# A Nanobody on the Strand Face of a DUF5335 Family Protein

The surface covered by the nanobody was mostly β-strand: a greasy, partly aromatic centre ringed by charged side chains, with a loop at one margin. It belonged to a DUF5335 family protein from Cyclobacteriaceae. Every structure and every outcome below was computed, not measured, so each gain, loss or tie is an estimate.

Target sequence: MGSRGKIENEHWQNKLKAFSSTNKGRMATIVALGMTIIENKAFNSVIYDPILKGNDLVLAVDGFVHMVNEPVEMYITQEFNDMVSILEILDQNGMTTFLKLL

Starting nanobody sequence: QVQLQESGGGLVQAGGSLRLSCAASEHTYGINGMGWFRQAPGKEREFVAAIDFVLDKTYYADSVKGRFTISRDNAKRTQYLQMSSLKPEDTAVYYCAASRRWWYVDYRTGYDYWGQGTQVTVSS

This is the structural model for those sequences.
């Protein structure tokens, strides 16, 4: 059983801080531009800090950092039967980045 | 603009097999799900199969479950529909469809791009 929920923009920083703490160390796959760009790396953090770092979202896994410029919508999906968490980030160009945690 | 092109349709005897392919006109990044629909003469277009590129899950209409398999080429946003144990009632124009937004489990709707269709005819 699972659910997909939108995160309102004013909650992104705090929700991502909690998401990062809860999920640190889970195995991550990042899909961007419709392509798997990284697979099976340990998740470190996702940070949104617009005051200090501009309107960019920073995804960090072991040995790799990915940035999403100008995010406009964000969703978290939890699939409890498969034990999968997905962070979904839509940018201003209409492209979606997915962080999949297993 | 994504343009989808179906191929692999044709005439086949009942009990036979056929593989449909659906390719974008160019390499397109950002397609997150694809599906197949069909329409027989005088009937409404109906869902056949879908593949979710984010969850790597497939979905099938009850009428084709166990006989049809949808798959994709991970290097290209190209999907295939392998049809086996074909019946005369599978005769239809088959349409490929694609979505940029992730439809999540709502795989029957939300497709942004559609192909022109390929005819499949199953003779008895």
């Amino acid at each position: 059983m699972g659910s997909r929920g939108k995160i309102e923009n004013e909650h992104w920083q705090n929700k991502l801080k909690a998401f990062s703490s809860t999920n640190k160390g889970r195995m991550a796959t990042i899909v961007a531009l419709g392509m798997t760009i990284i697979e099976n790396k340990a998740f470190n953090s996702v940070i949104y800090d617009p005051i200090l770092k501009g309107n960019d979202l920073v995804l960090a896994v072991d040995g790799f950092v990915h940035m999403v410029n100008e995010p406009v919508e964000m969703y978290i999906t939890q699939e409890f039967n498969d034990m999968v968490s997905i962070l979904e980030i839509l940018d201003q160009n209409g492209m979606t980045t997915f962080l999949k945690l297993l | 603009q994504v343009q989808l092109q179906e191929s692999g349709g044709g005439l086949v005897q009942a009990g036979g097999s056929l593989r449909l392919s659906c390719a974008a006109s160019e390499h397109t990044y950002g397609i997150n799900g694809m599906g197949w629909f069909r329409q027989a003469p005088g009937k409404e277009r109906e869902f056949v199969a879908a593949i979710d590129f984010v969850l790597d899950k497939t979905y099938y209409a009850d009428s084709v479950k166990g006989r049809f398999t949808i798959s994709r080429d991970n290097a290209k946003r190209t999907q295939y529909l392998q049809m086996s144990s074909l019946k005369p009632e599978d005769t239809a124009v088959y349409y490929c469809a694609a979505s940029r937004r992730w439809w999540y489990v709502d795989y029957r709707t939300g497709y942004d791009y559609w192909g022109q269709g390929t005819q499949v005819t199953v003779s008895s």

Residues were numbered sequentially along each chain, not by an antibody scheme. On the target, Thr77, Ile86, Leu90 and Phe98 formed the nonpolar centre. Arg4, Glu73, Glu79, Asp82, Glu88 and Lys100 supplied charge around it, and Leu33, Gly34 and Met95 lay toward the CDR1 side. In the starting nanobody, Val54 of CDR2 and Trp102 of CDR3 met target Phe98, Lys57 paired with target Asp82, Arg101 with target Glu73, and Tyr104 hydrogen-bonded to target Glu79. Each variant below was made from the incumbent, the best design so far.

## The CDR1 margin and the aromatic centre

The first change was G30W, in CDR1. Introducing it was predicted to leave binding steady, and the incumbent stayed. Gly30 had only grazed target Leu33, Gly34 and Met95, whereas Trp30 rested against Met95. Contact with one side chain at the margin perhaps added too little to matter.

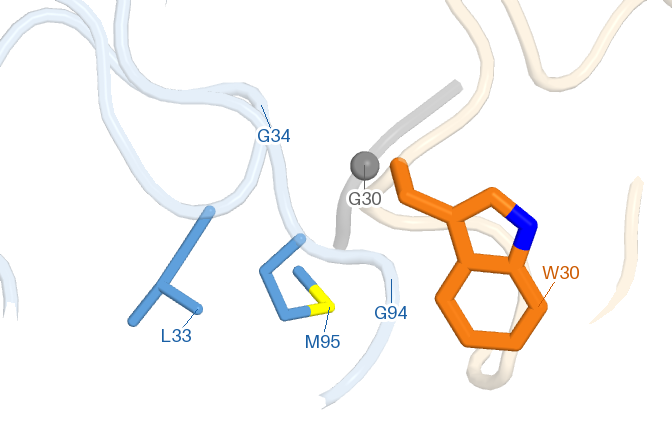
Close-up of G30W, with the old side chain in gray, the new one in orange and target residues, including Leu33 and Met95, in blue. In every panel, a dashed line is a polar contact in that particular model; only those that persist from model to model count as bonds in the text.

Next came Y29L + W102N, joining CDR1 and CDR3. The computed verdict was strongly unfavorable, and the incumbent was kept. Tyr29 had packed against target Leu33, and Trp102 against target Thr77, Ile86 and Phe98. The model gave no reliable placement for the variant, so its new contacts are unknown. Small, polar Asn was probably a poor substitute for a large indole in that nonpolar centre, but the two changes were not separated.

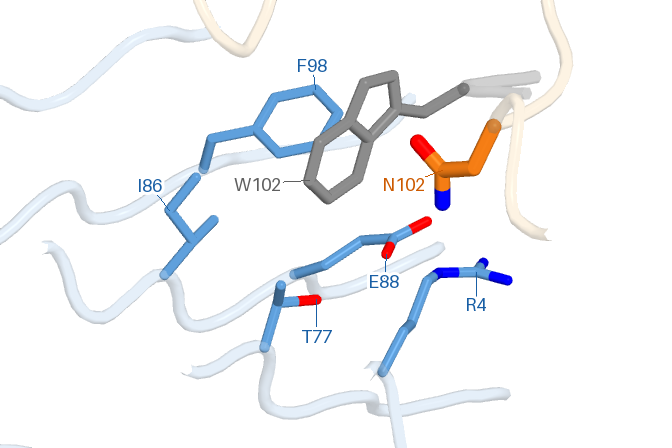
Close-up of W102N, laid onto the earlier design's pose, beside target Thr77, Ile86 and Phe98.

The F53W + Y104D variant, set against the incumbent, was predicted to be far inferior and was not carried forward. Phe53, in CDR2, had held no lasting contact with the target. Tyr104, in CDR3, had packed on target Arg4, Thr77 and Glu79 and hydrogen-bonded to Glu79. Asp104 removed the ring and brought a negative charge toward acidic Glu79, a likely handicap, though the pair cannot be apportioned and the variant's pose was uncertain.

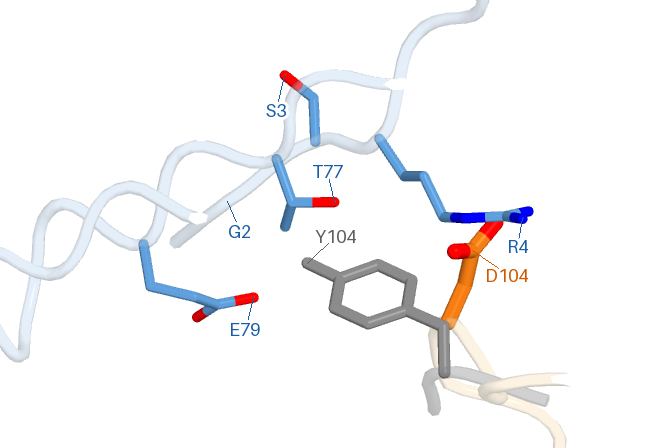
Close-up of Y104D, laid onto the earlier design's pose, near target Arg4, Thr77 and Glu79.

## The CDR2 contact with Phe98

V54I altered a CDR2 residue facing the nonpolar centre. With this change, binding was predicted to tighten, and the variant became the incumbent. Val54 had packed on target Phe98 while its backbone hydrogen-bonded to Lys100. Ile54 kept both contacts and also reached target Ile86 and the side chain of Lys100. The slightly larger aliphatic side chain probably covered more nonpolar surface.

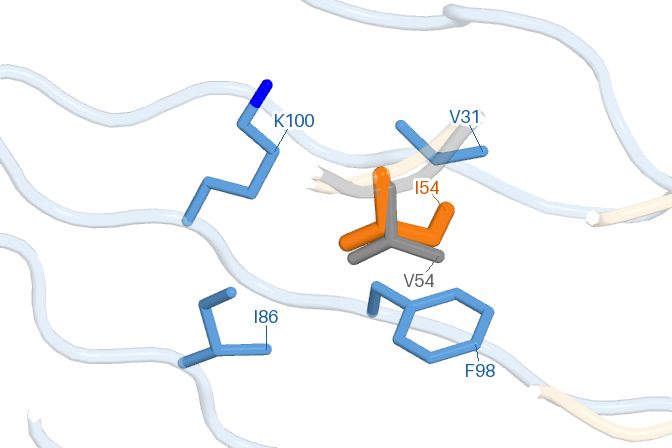
Close-up of V54I, with target Ile86, Phe98 and Lys100.

The next change, N32Y, returned to CDR1. Its predicted verdict was unfavorable, and the incumbent stood. Asn32 had touched target Phe98. Tyr32 kept that contact, added Gly34 and Thr96, and hydrogen-bonded to the backbone of Thr96. Meanwhile, the backbone hydrogen bond between the binder's Gly30 and target Leu33 disappeared. That loss may have outweighed the new contacts.

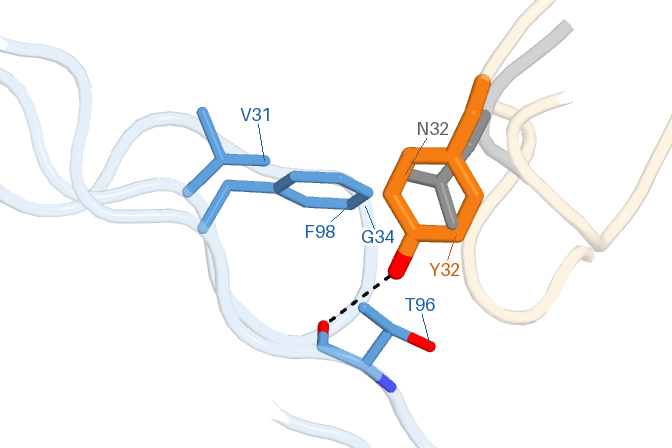
Close-up of N32Y, with target Gly34, Thr96 and Phe98.

The I54Y variant was then compared with the incumbent and predicted to bind far less well, so Ile54 was retained. It had packed on target Ile86, Phe98 and Lys100, with its backbone bonded to Lys100. Tyr54 had no dependable pose, so the contacts cannot show what failed. A bulkier, more polar side chain may simply have suited this aliphatic site poorly.

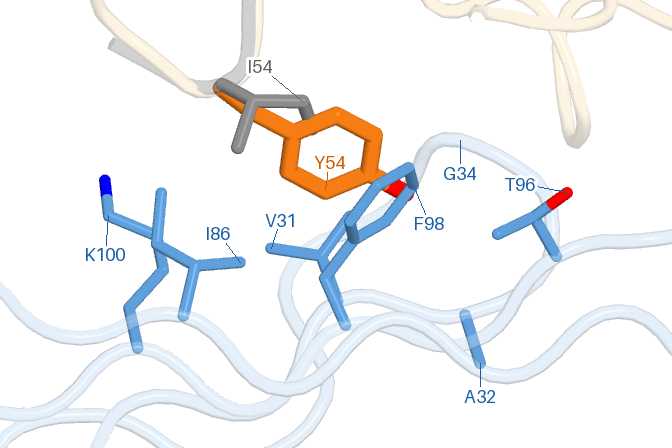
Close-up of I54Y, laid onto the earlier design's pose, around target Ile86, Phe98 and Lys100.

## The CDR3 cluster

Y104F removed only a hydroxyl from CDR3. Introducing it was predicted to loosen binding, and the incumbent remained. Phe104 still packed on target Arg4 and Thr77, and gained Ser3, but it could not keep tyrosine's hydrogen bond to Glu79. Binder Arg101 also lost its salt bridge with target Glu73 and its packing on Leu90. The missing polar group was a likely contributor.

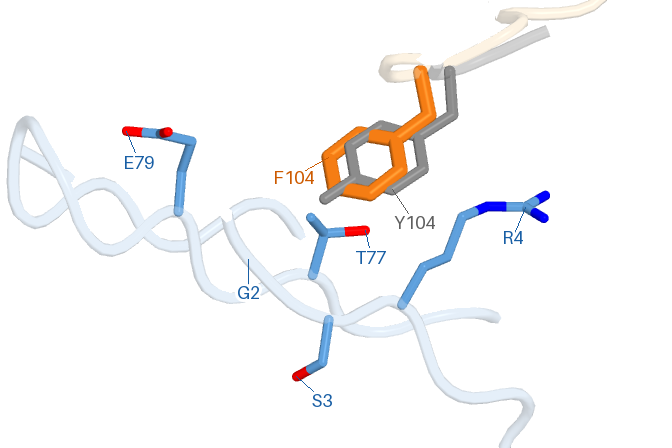
Close-up of Y104F, with target Ser3, Arg4, Thr77 and Glu79.

R101S + W102F + Y104H changed much of the same cluster at once. The modelled verdict was heavily unfavorable, and the variant was dropped. Arg101 had paired with target Glu73 and packed on Leu90, despite sitting near the like charge of Arg4. Trp102 had covered Thr77, Ile86 and Phe98, and Tyr104 had bonded to Glu79. Uncharged Ser101 could not have formed the salt bridge, but no single change can be blamed, and the new arrangement was unresolved.

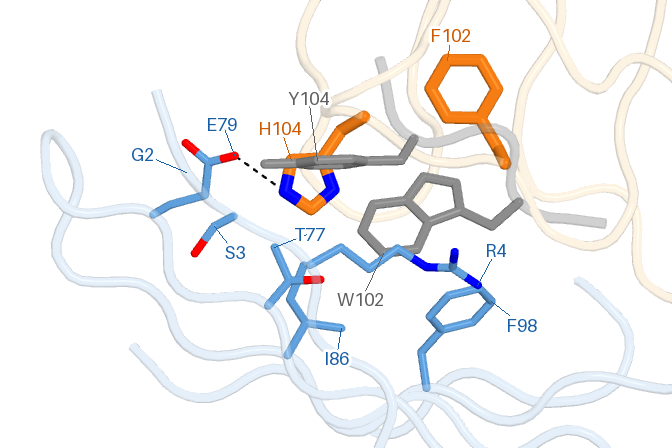
Close-up of Y104H and W102F, with target Arg4, Thr77, Glu79, Ile86 and Phe98.

G30Q + I54W + R100M spanned all three CDRs. Measured against the incumbent, this variant was predicted to be far inferior, and none of its changes was kept. Gly30 had shared a backbone hydrogen bond with target Leu33, Ile54 had packed on Ile86, Phe98 and Lys100, and Arg100 had only skirted Asn93, Gly94 and Met95. Without a trustworthy pose, the contacts did not explain the result or divide it among the three.

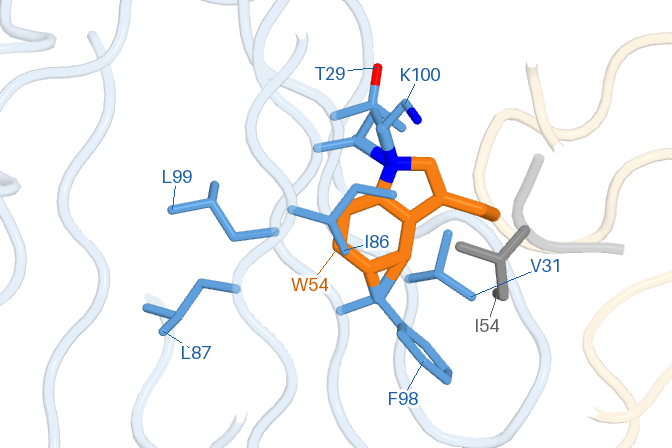
Close-up of I54W, with target Val31, Ile86, Phe98 and Lys100.

## The CDR1 margin and the CDR3 tip

G30T placed a small, branched side chain at the CDR1 margin. With it, binding was predicted to weaken, and the incumbent was unchanged. Thr30 packed on target Met95, but the backbone hydrogen bond that Gly30 had made with Leu33 was gone. The new contact may not have repaid that loss.

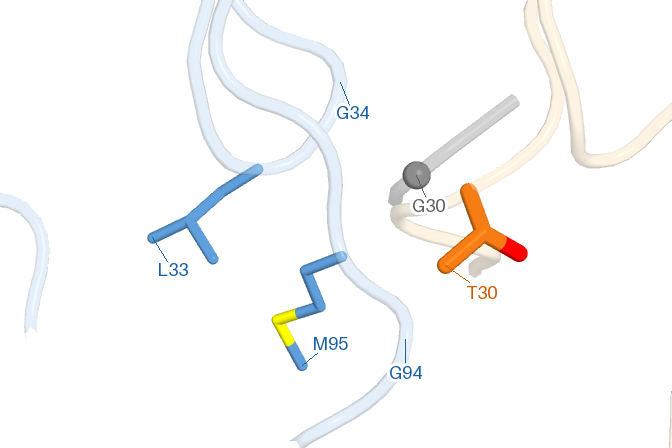
Close-up of G30T, with target Leu33, Gly34 and Met95.

Y29R + V105R put one arginine in CDR1 and another in CDR3. The predicted verdict was favorable, and the variant became the incumbent. Tyr29 had packed on target Leu33, while Arg29 made only light contact with Leu33 and Met95. Val105 had lacked a steady partner, and Arg105 formed a salt bridge with target Glu79. That charge pairing is the likelier source of the gain, although neither change was tried alone.

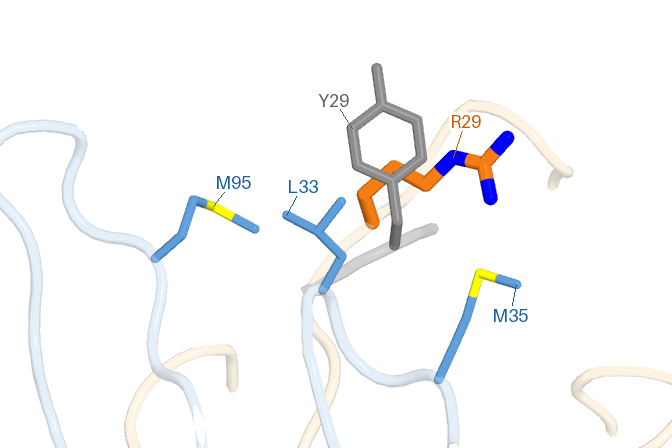
Close-up of Y29R, with target Leu33 and Met95.

G30E was then set against this new incumbent, and its predicted binding was indistinguishable, so it was not adopted. The backbone bond from Gly30 to target Leu33 was lost, but Glu30 packed on Leu33, Met95 and Thr96 and hydrogen-bonded to the backbone of Thr96. Elsewhere, binder Arg101 gained a salt bridge with target Glu88, and Arg105 packed on Met1. Gains and losses perhaps cancelled.

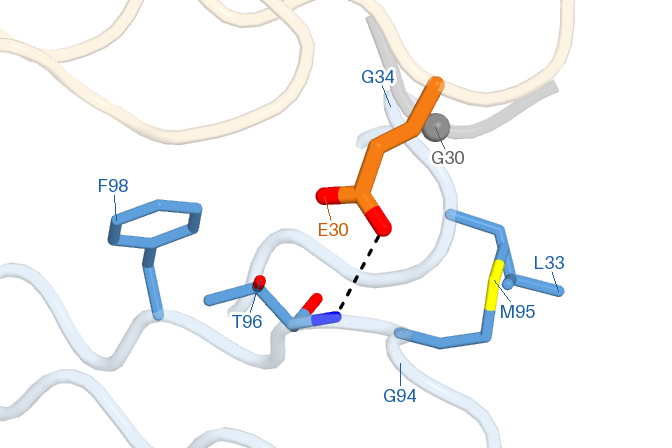
Close-up of G30E, with target Leu33, Met95 and Thr96.

I31M + Y104F paired a CDR1 change with a CDR3 change. Introducing both was predicted to loosen binding severely, and the incumbent stayed. Ile31 had scarcely met target Gly34, and Met31 had no stable contact. Phe104 kept its packing on Arg4 and Thr77 but lost tyrosine's hydrogen bonds to Glu79 and the backbone of Ser3. Binder Leu55 also lost its contact with Glu79. The lost hydroxyl probably mattered, though the pair leaves its share open.

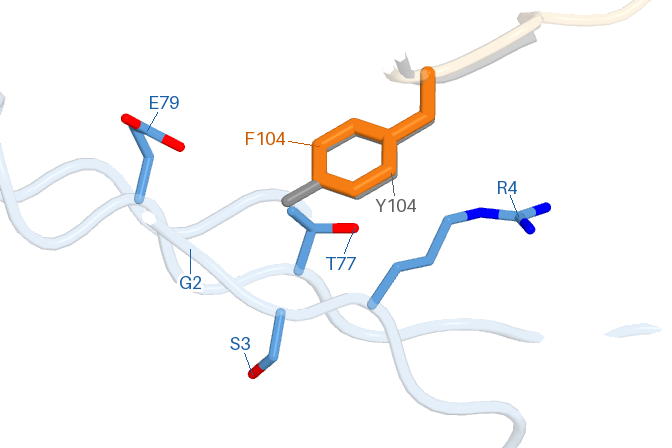
Close-up of Y104F, with target Ser3, Arg4, Thr77 and Glu79.

## CDR1 beside Tyr104

G30E + N32Y + M34S changed three CDR1 residues. The predicted verdict was favorable, and the variant became the incumbent. Glu30 packed on target Leu33, Gly34 and Met95 and hydrogen-bonded to the backbone of Thr96. Tyr32 kept Asn32's contact with Phe98, packed on Gly34 and bonded to its backbone. Neither Met34 nor Ser34 had a steady target contact, and binder Tyr104 gained a hydrogen bond to the backbone of Gly2. The added polar contacts may have helped, but credit belongs to the set.

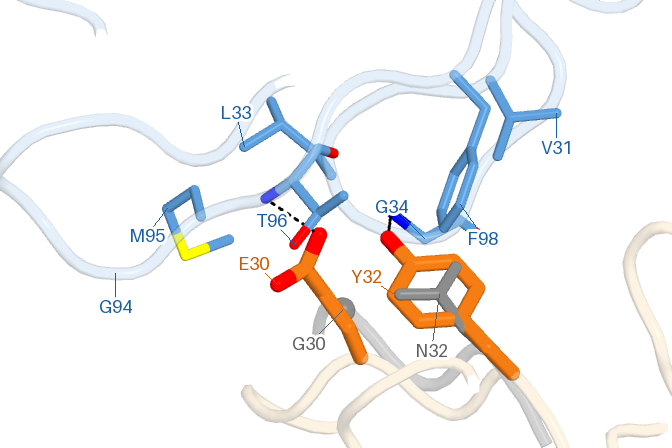
Close-up of N32Y and G30E, with target Leu33, Gly34, Met95, Thr96 and Phe98.

Y104K replaced the CDR3 tyrosine with a flexible, positively charged chain. Compared with the incumbent, it was predicted to be far inferior and was rejected. Tyr104 had packed on target Ser3, Arg4, Thr77 and Glu79, with hydrogen bonds to Glu79 and the backbones of Gly2 and Ser3. Lys104 found no lasting partner. Binder Trp103 moved onto Ser3, Arg4 and Thr77, while Glu30 lost Leu33 and Tyr32 lost Gly34. Losing the aromatic ring probably hurt.

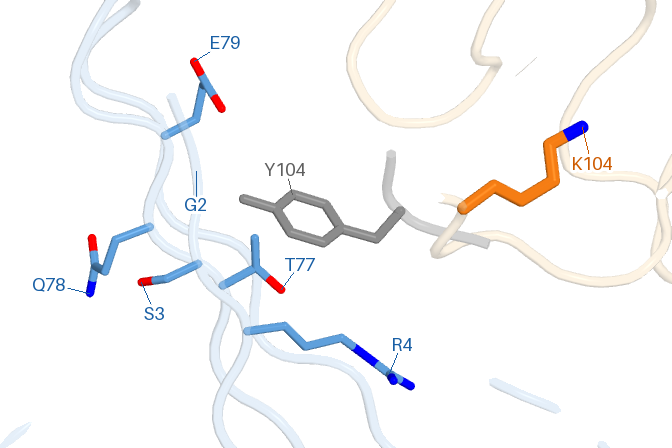
Close-up of Y104K, with target Gly2, Ser3, Arg4, Thr77 and Glu79.

Y104F was tried again, now beside the altered CDR1. With this change, binding was predicted to fall sharply, and the incumbent was retained. Phe104 still packed on target Gly2, Ser3, Arg4 and Thr77, but the tyrosine's hydrogen bonds were lost. So were Glu30's contacts with Leu33 and the Thr96 backbone, and Tyr32's bond to the Gly34 backbone. Shape alone apparently did not replace the hydroxyl.

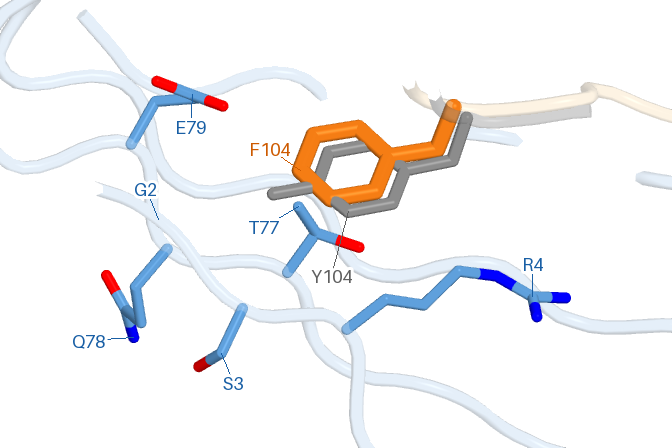
Close-up of Y104F, with target Gly2, Ser3, Arg4, Thr77 and Glu79.

The best design overall was therefore the variant that introduced G30E + N32Y + M34S, which also carried V54I and Y29R + V105R. It was predicted to bind far better than the starting nanobody.

Final nanobody sequence: QVQLQESGGGLVQAGGSLRLSCAASEHTREIYGSGWFRQAPGKEREFVAAIDFILDKTYYADSVKGRFTISRDNAKRTQYLQMSSLKPEDTAVYYCAASRRWWYRDYRTGYDYWGQGTQVTVSS

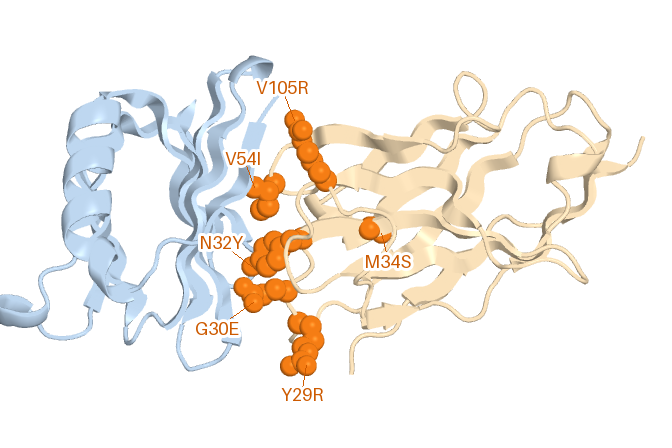
The whole final complex, with the target in pale blue, the nanobody in pale orange and side chains that differ from the start as orange spheres.

## What this surface wants from a binder

The predictions most clearly favored tyrosine at position 104, where a ring could lie among target Ser3, Arg4 and Thr77 while a hydroxyl served Glu79 and nearby backbone. Phe104 fell short every time, and Lys104 fared badly alone. Asp104 and His104 appeared only in failed combinations.

At position 54, the predictions favored isoleucine against target Ile86 and Phe98. Valine was weaker and tyrosine much weaker, while tryptophan was never isolated. Trp102 filled the same nonpolar centre, and keeping it looked prudent, though its replacements were tested only alongside other changes.

Around that centre, complementary charge was favored: Arg105 toward target Glu79, Lys57 toward Glu79 and Asp82, Asp56 toward Lys100, and Arg101 toward Glu88. The evidence for Arg105 came from a paired change, and Lys57 and Asp56 were never varied.

CDR1 depended on context. At position 30, tryptophan and glutamate alone were neutral and threonine was worse. Tyr32 was unfavorable alone in an earlier background, yet part of a favorable set with Glu30 and Ser34. The predictions thus advised against judging these neighbors singly, against trading Tyr104's hydroxyl for bare hydrophobicity, and against placing a bulky polar ring at position 54.